# Reshaping a helical minibinder for a Flaviflexus lipoprotein

A lone phenylalanine marks this binding site, set among small nonpolar residues and acidic side chains on a helical surface. The target is a lipoprotein from Flaviflexus, possibly just one domain of it, and the binder was a 73-residue miniprotein.

Target sequence: MKRLIWLLAVGSLAACSSSETGGDAEACAQADEVVSQVREYRGIGMLTDEQANTATQWEFTLAEASVLATDHDLATTIRDLADASGNVAQHFDNEAAYATFEEIAGTLDSQCD

Starting binder: NLIDDIEELLEELREAAKENGDEDLYEYVKKRYRKFLKKRKDADDDEASKRIAKQMEKFFKKILKRLKERQNQ

The two are predicted to dock like this:
């Protein structure tokens, strides 16, 4: 994201045409919040019943965030992340489920960067 | 009935996604609906099934609201 913004003060790009409408940036922010919580819960190792219940909401929060994304690749990544987060929530000690989630989170970081 | 309400929301989502030019979103929400049906059938009891259905209804309403807000710019 930052690498696409070249600060050539030449020609005020009116392309700043509110392209920061909050869509993609907000989708990234909401997705990153969920990623942070998934990682936090993974570090705990064993969830309380309340934490497990909270984890069931990750996939819905991410799916809802994906609607804010106007970039097709970003929306797709967040939807894949939603599915992966649901699998992590269901199989919390499963290393393969978490590895898949982290792989998609890496893609998200590249897209939101 | 609750399933009928959710299917009606899905139809509204189809129309809203089409107006936004986002067919991929509609395909995604259909995928979520199929997962919901399976999750509801696998639910431990009627209360769990009811919670899952209300969650799906709330989810579809939220998606639809966001799509309509985009239409208003």
């Amino acid at each position: 994201m930052k690498r696409l913004i070249w600060l050539l003060a030449v020609g005020s790009l009116a392309a700043c045409s509110s392209s920061e409408t909050g869509g993609d940036a907000e989708a990234c922010a909401q997705a990153d919040e969920v990623v942070s919580q998934v990682r936090e819960y993974r570090g705990i190792g064993m969830l309380t019943d309340e934490q497990a219940n909270t984890a069931t909401q990750w996939e819905f929060t991410l799916a809802e965030a994906s609607v804010l994304a106007t970039d097709h690749d970003l929306a797709t990544t967040i939807r894949d992340l939603a599915d992966a987060s649901g699998n992590v929530a269901q199989h919390f000690d499963n290393e393969a489920a978490y590895a898949t989630f982290e792989e998609i989170a890496g893609t998200l970081d590249s897209q939101c960067d | 009935n609750l399933i009928d309400d959710i299917e009606e929301l899905l139809e509204e989502l189809r129309e809203a996604a089409k107006e936004n030019g986002d067919e991929d979103l509609y395909e995604y929400v259909k995928k979520r609906y199929r997962k919901f049906l399976k999750k509801r059938k696998d639910a431990d009891d009627d209360e769990a099934s009811k919670r899952i259905a209300k969650q799906m209804e709330k989810f579809f309403k939220k998606i639809l609201k966001r799509l309509k807000e985009r239409q208003n710019q």

Nothing was measured in a lab: both the structures and the effects of changes were computational predictions.

Initially, binder helix 2 faced target E59, H72, R79 and D83, while helix 3 lay along target F60, E64, V67 and L68. Each variant was built on and compared with the reference, meaning the best design so far.

## F36→V + K62→R

This variant was a poorer predicted binder. Neither F36 nor V36, in helix 2, touched the target steadily, and R62 in helix 3 kept the lysine's salt bridge to target E64. Target D83 traded a salt bridge with binder K35 for a hydrogen bond with Y28. These contacts left the decline largely unexplained.

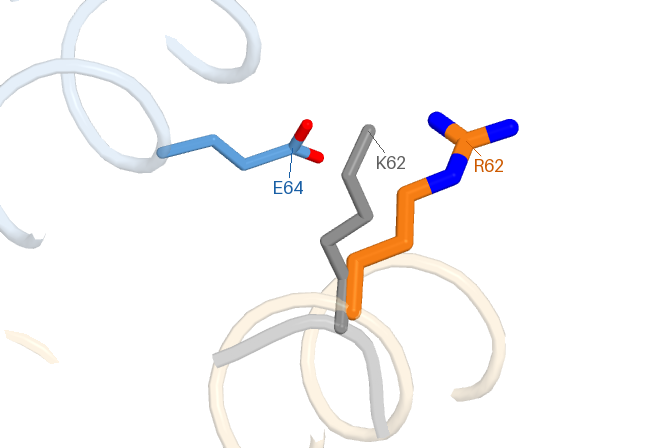
K62→R beside target E64, with the old side chain gray, the new one orange and target residues blue. In every panel, a dashed line is a polar contact in that particular model; the text follows the consensus of the predictions, so the two can differ.

## R32→K + Q55→H

Predicted affinity was about level. K32, still positive, preserved the arginine's salt bridges to target E59 and D83. H55 gave up the glutamine's hydrogen bond to target Q57 and its contact with F60, suggesting that these were dispensable here.

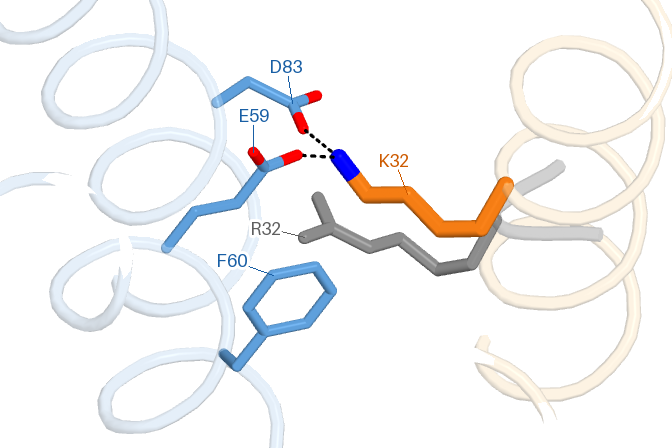
R32→K with target E59, F60 and D83.

## I63→P + L67→K

The pair was predicted to weaken binding severely, and no reliable binding pose emerged. Both original helix 3 residues had rested against target V67, with I63 also touching E64. Proline probably disrupted the helix, while lysine put a charge where a nonpolar contact had been.

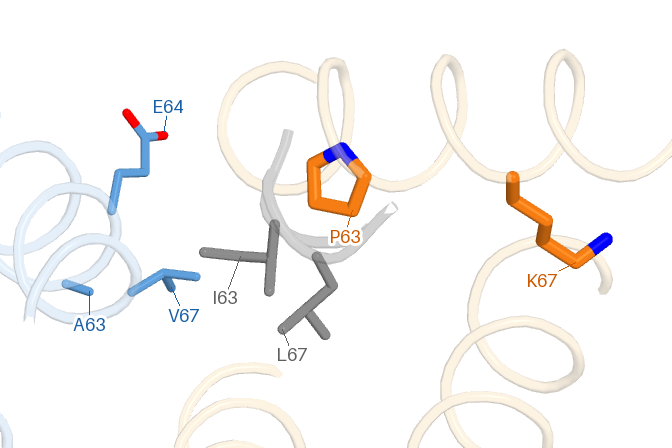
I63→P + L67→K overlaid on the earlier design's pose, with target A63, E64 and V67.

## R66→I + R70→K

Predicted binding was essentially unchanged. I66 lost the arginine's hydrogen bond to the backbone of target E64 but still packed against E64, V67 and L68, so a hydrocarbon side chain seemed sufficient. K70 kept the hydrogen bond to the target V67 backbone and added one to A69.

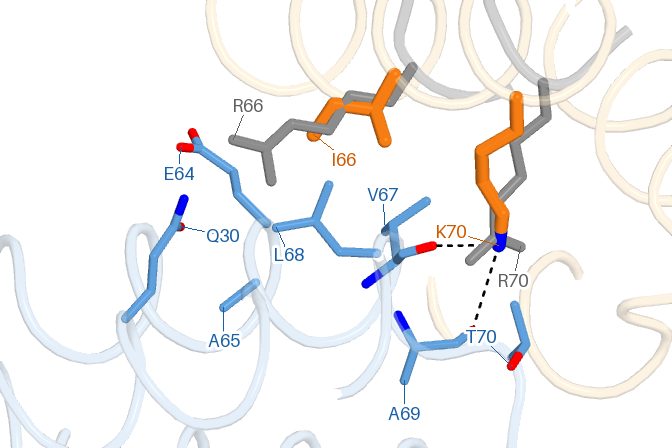
R66→I + R70→K near target E64, V67, L68 and A69.

## L25→D + R32→N

Predicted affinity was much lower. Binder L25 had nestled against target V67 and R79, whereas D25 only formed a salt bridge with R79. N32 lost the arginine's links to target E59 and D83 and merely grazed F60 and A63. Short polar side chains probably covered this surface poorly, despite the new ion pair.

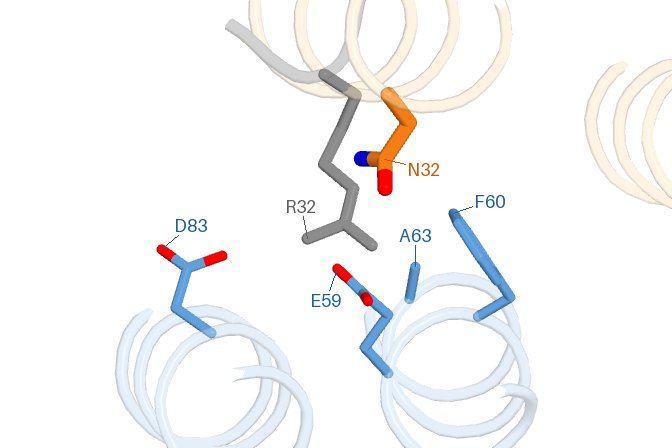
R32→N with target E59, F60, A63 and D83.

## K35→P + F59→L

These changes were expected to hurt badly. P35 lost the salt bridge to target D83, and L59 kept the phenylalanine's contacts with target A63 and E64 but not F60. The pose shifted, taking binder L25 away from target V67 and R79. A proline within helix 2 was the likelier culprit, though it was not tested alone.

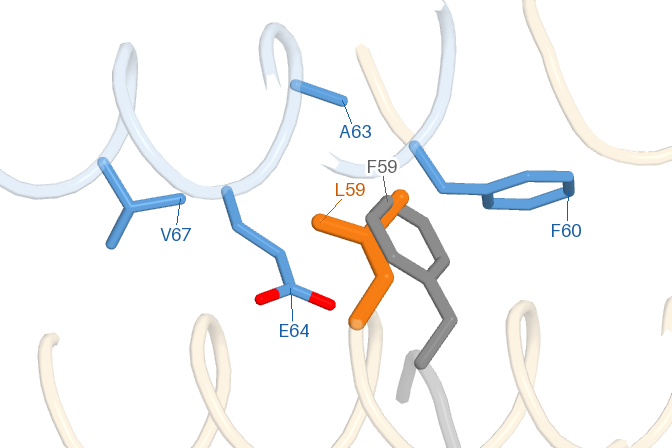
F59→L with target F60, A63, E64 and V67.

## D24→S + R70→D

The result was a far poorer predicted binder. S24 lost the aspartate's hydrogen bond and packing with target H72, and D70 lost the arginine's hydrogen bond to the target V67 backbone. Binder R66 and L67 shed contacts too. Backbone carbonyls need a donor, which aspartate lacks, so this end of the interface may have lost two anchors at once.

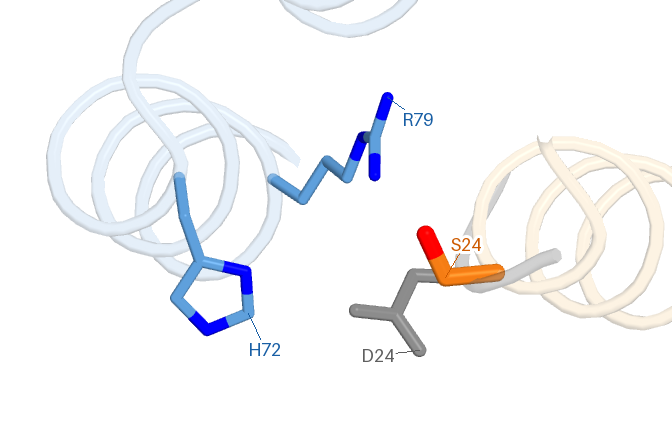
D24→S with target H72 and R79.

## F59→T + R66→M

This combination was predicted to strengthen binding and became the reference. T59 gave up the ring's contact with target A63 but still touched F60 and E64, adding a hydrogen bond to E64. M66 lay against target V67 and L68 without the arginine's backbone bond. Elsewhere, binder M56 reached target F60 and K39 bonded to Q90, while K31 and K35 released D83. A hydroxyl beside the acid and a nonpolar chain on the hydrophobic patch plausibly both fitted well.

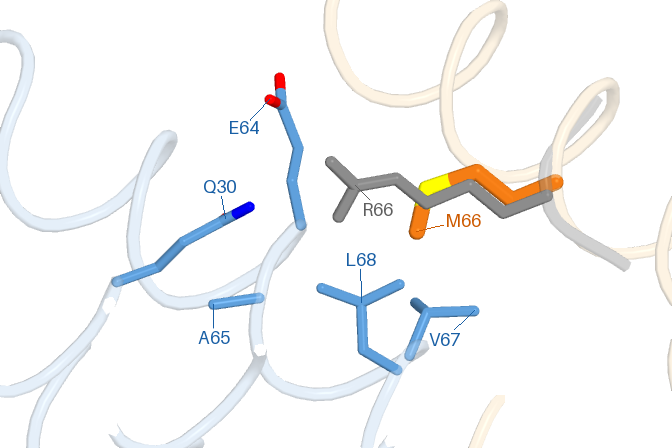
R66→M near target E64, V67 and L68.

## K62→F + L67→F

Predicted affinity fell. F62 added contacts with target V67 and L68 but sacrificed the salt bridge to E64, and F67, like the leucine, only brushed V67. Binder K39 also lost its bond to target Q90. Extra nonpolar contact apparently did not repay the lost polar interactions.

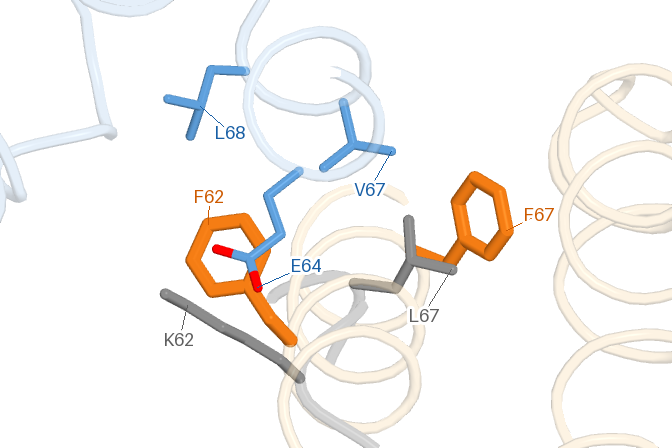
K62→F + L67→F with target E64, V67 and L68.

## Y28→T + L67→M

Binding was predicted to weaken sharply. Y28, in helix 2, had spanned target A63 and R79, but T28 hardly reached R79. M67 lost what was already a marginal contact with target V67. Threonine probably left a gap, and a new salt bridge from binder D22 to target R79 did not compensate.

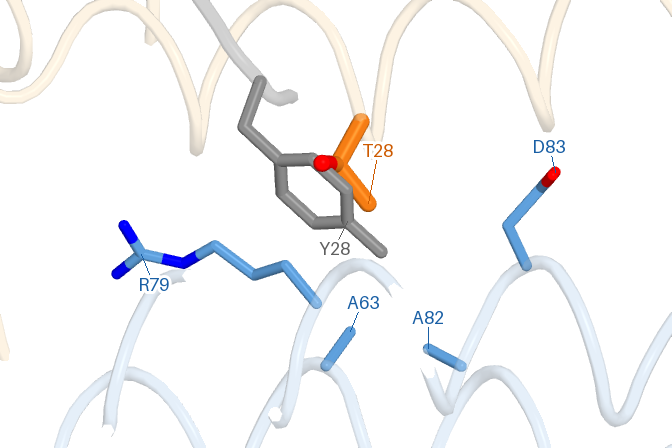
Y28→T with target A63, R79, A82 and D83.

## T59→E + M66→F

This variant was a much poorer predicted binder. The new glutamate touched target F60 but lost the threonine's hydrogen bond to E64, perhaps because the two acids repelled each other. F66 held target V67 but not L68, and binder R32 lost its salt bridge to target D83.

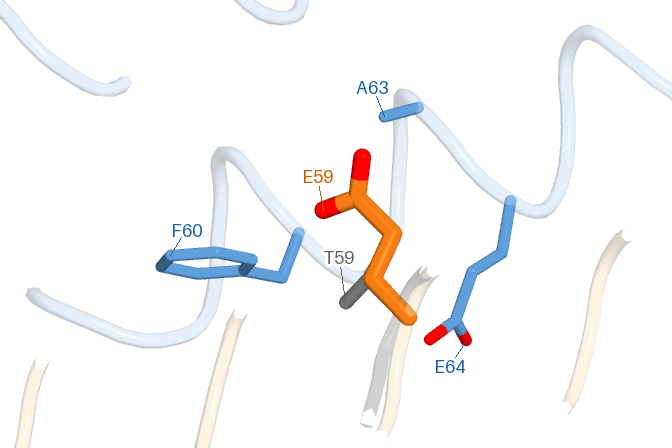
T59→E with target F60, A63 and E64.

## R32→L + Q55→S

Predicted affinity was higher, and both changes were carried into the reference. L32 still packed against target E59 without the arginine's salt bridges, while binder K35 took over pairing with target E59 and D83. The smaller S55 retained the hydrogen bond to target Q57 and contact with F60. Position 32 apparently needed no charge when a neighbor could supply it.

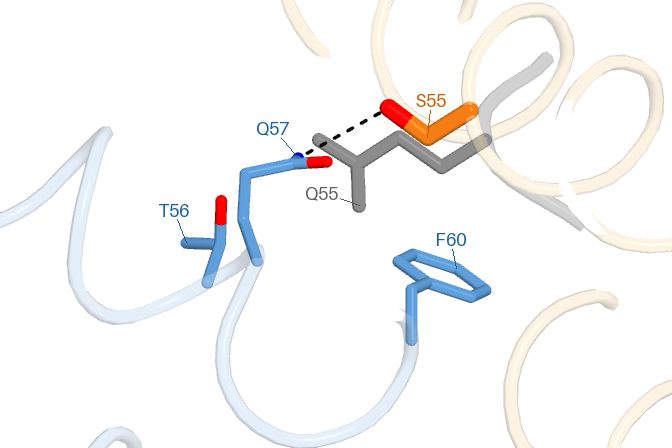
Q55→S with target T56, Q57 and F60.

## S55→M + K62→R

The changes were expected neither to help nor to hurt. M55 touched target F60 but lost the serine's hydrogen bond to Q57, again suggesting that this bond was optional. R62 preserved the salt bridge to target E64.

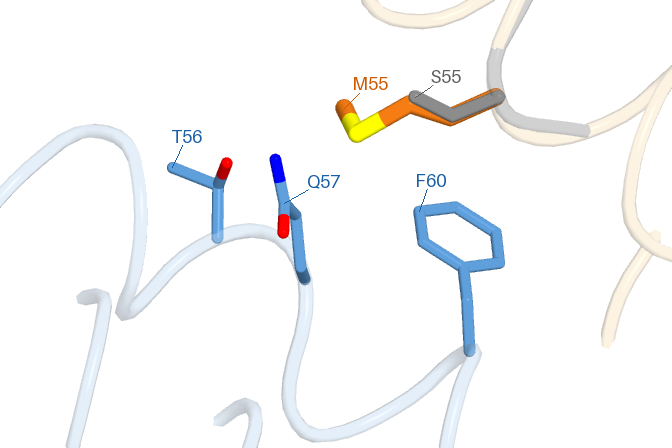
S55→M with target T56, Q57 and F60.

## Y28→H + K62→R

Predicted affinity held steady. H28 stayed against target R79 but left A63, and R62 again paired with target E64. Binder D22 and K31 gained salt bridges to target R79 and D83, respectively. With K62→R now in two neutral variants, F36→V looked the likelier cause of the first variant's decline.

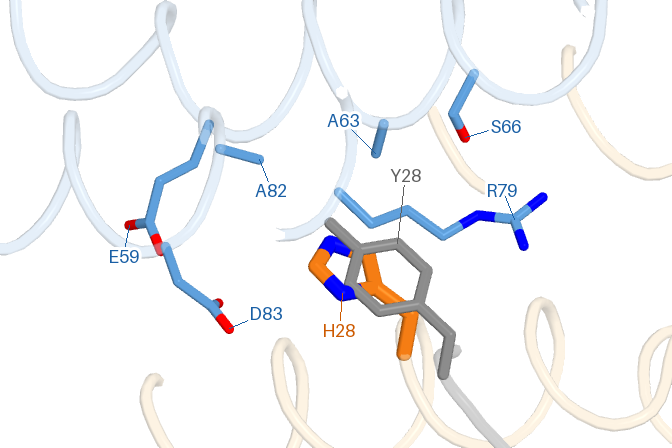
Y28→H near target A63, R79 and D83.

## T59→I + I63→F

The pair was predicted to weaken binding. I59 kept contact with target F60 but, lacking a hydroxyl, lost the hydrogen bond to E64. F63 touched target V67 just as isoleucine had, while binder L25 slipped off target R79. The missing bond or the bulkier ring could have been responsible.

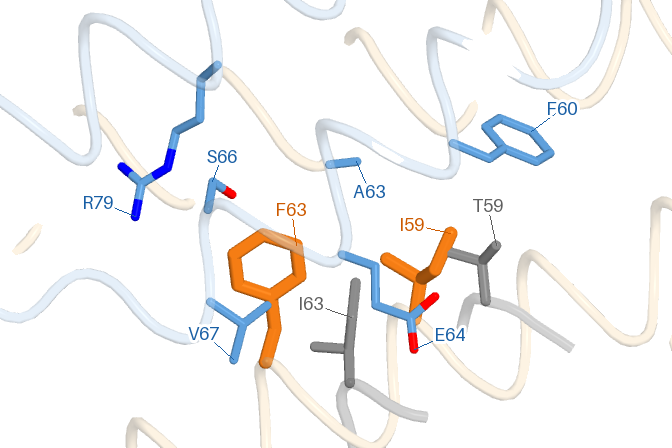
T59→I + I63→F near target F60, E64 and V67.

## Y28→M + M66→R

Predicted affinity was lower. M28 reached target A63 and R79 as tyrosine had, and R66 recovered its hydrogen bond to the target E64 backbone while touching V67 and L68. The contacts offered no clear explanation, though losing the ring at 28 or restoring charge at 66 may have mattered.

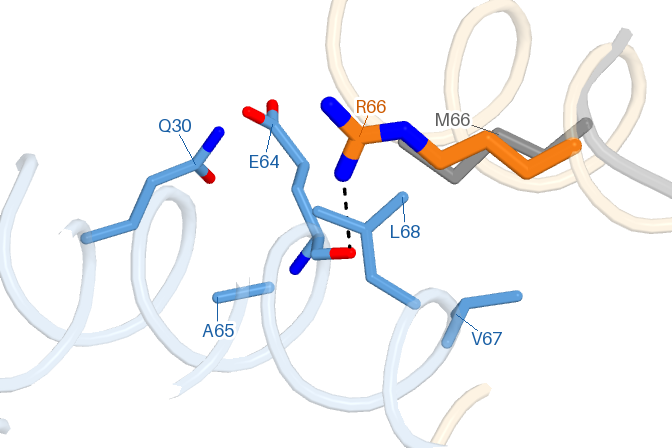
M66→R near target E64, V67 and L68.

## K39→R + L67→M

Predicted binding barely moved. K39, in helix 2, had only skimmed target G86 and Q90, whereas R39 hydrogen-bonded to Q90 and formed a salt bridge with E59, to no evident benefit. M67 grazed target V67 as leucine had. That tolerance pointed to Y28→T as the main problem in the earlier pairing with L67→M.

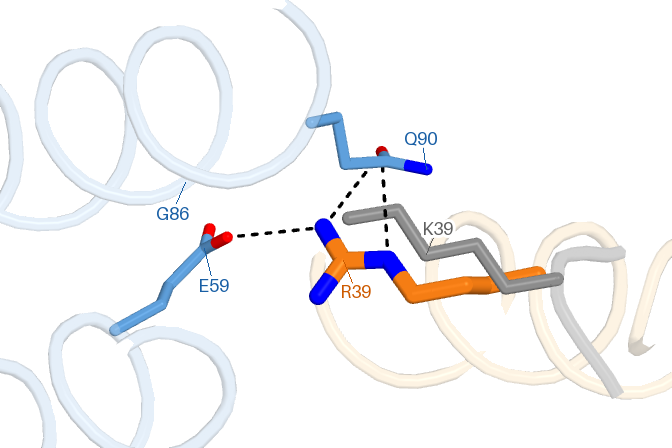
K39→R with target E59, G86 and Q90.

## Y28→L + L67→E

These changes were expected to hurt substantially. L28 kept the tyrosine's contacts with target A63 and R79 and added A82, while E67 remained only marginally against V67. Binder D24 lost its hydrogen bond to target H72. Leucine may have been a poor substitute for a flat ring, or the added acid may have been unwelcome near an acidic target.

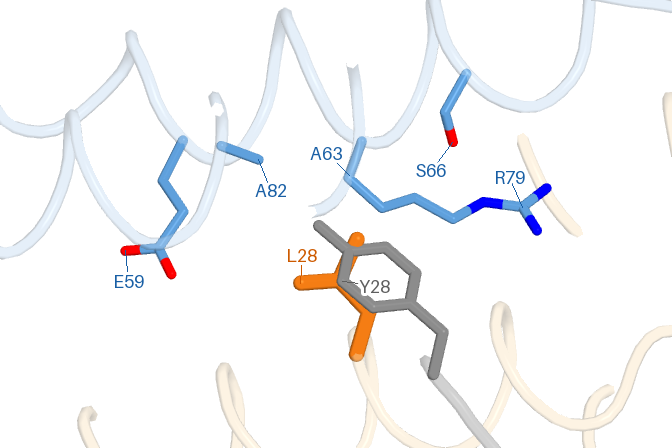
Y28→L near target A63, R79 and A82.

## Y28→H + K35→N

This variant was a better predicted binder and became the reference. H28 kept the tyrosine's packing against target A63 and R79 and added a hydrogen bond to D83. N35 gave up the lysine's salt bridges to target E59 and D83, but binder K31 picked up D83 and D22 paired with target R79. Since Y28→H had been neutral alongside K62→R, the gain may have depended on the combination.

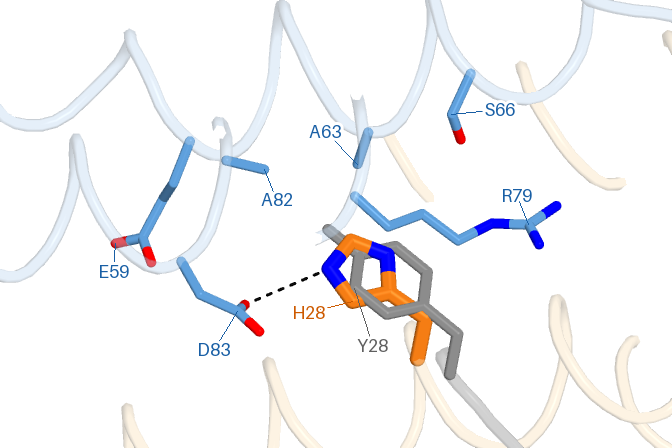
Y28→H near target E59, A63, R79 and D83.

## The final design

That last variant was the best overall, carrying Y28→H + R32→L + K35→N + Q55→S + F59→T + R66→M. It was a far better predicted binder than the start, with a confidently modelled interface.

Final binder: NLIDDIEELLEELREAAKENGDEDLYEHVKKLYRNFLKKRKDADDDEASKRIAKSMEKTFKKILKMLKERQNQ

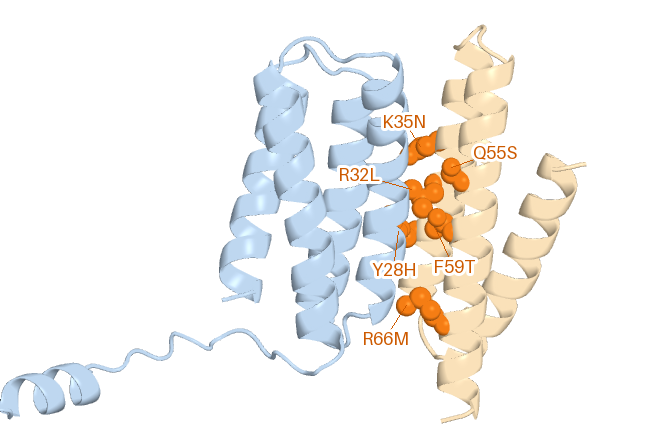
The whole final complex, with the target pale blue, the binder pale orange and side chains that differ from the start as orange spheres.

## What this target wants

Because changes came in pairs, single-position preferences remain inferences. The predictions favor nonpolar cover for target V67 and L68 from binder L25, I63 and M66, with I52 and M56 against target F60. Target E64 seems best served by a small hydrogen-bond donor at binder position 59 and lysine or arginine at 62.

At binder position 28, they favor a polar aromatic ring, histidine or tyrosine, against target A63 and R79. Leucine suits 32, with nearby lysines meeting target E59 and D83. They also favor keeping binder D24 for target H72 and a positive donor at 70 for the target V67 backbone. Position 55 appears tolerant.

The predictions argue against prolines within either contacting helix, acids at binder positions 25, 59, 67 or 70, non-aromatic residues at 28, and phenylalanine at 62, 63 or 66. Extra contacts alone did not reliably raise predicted affinity.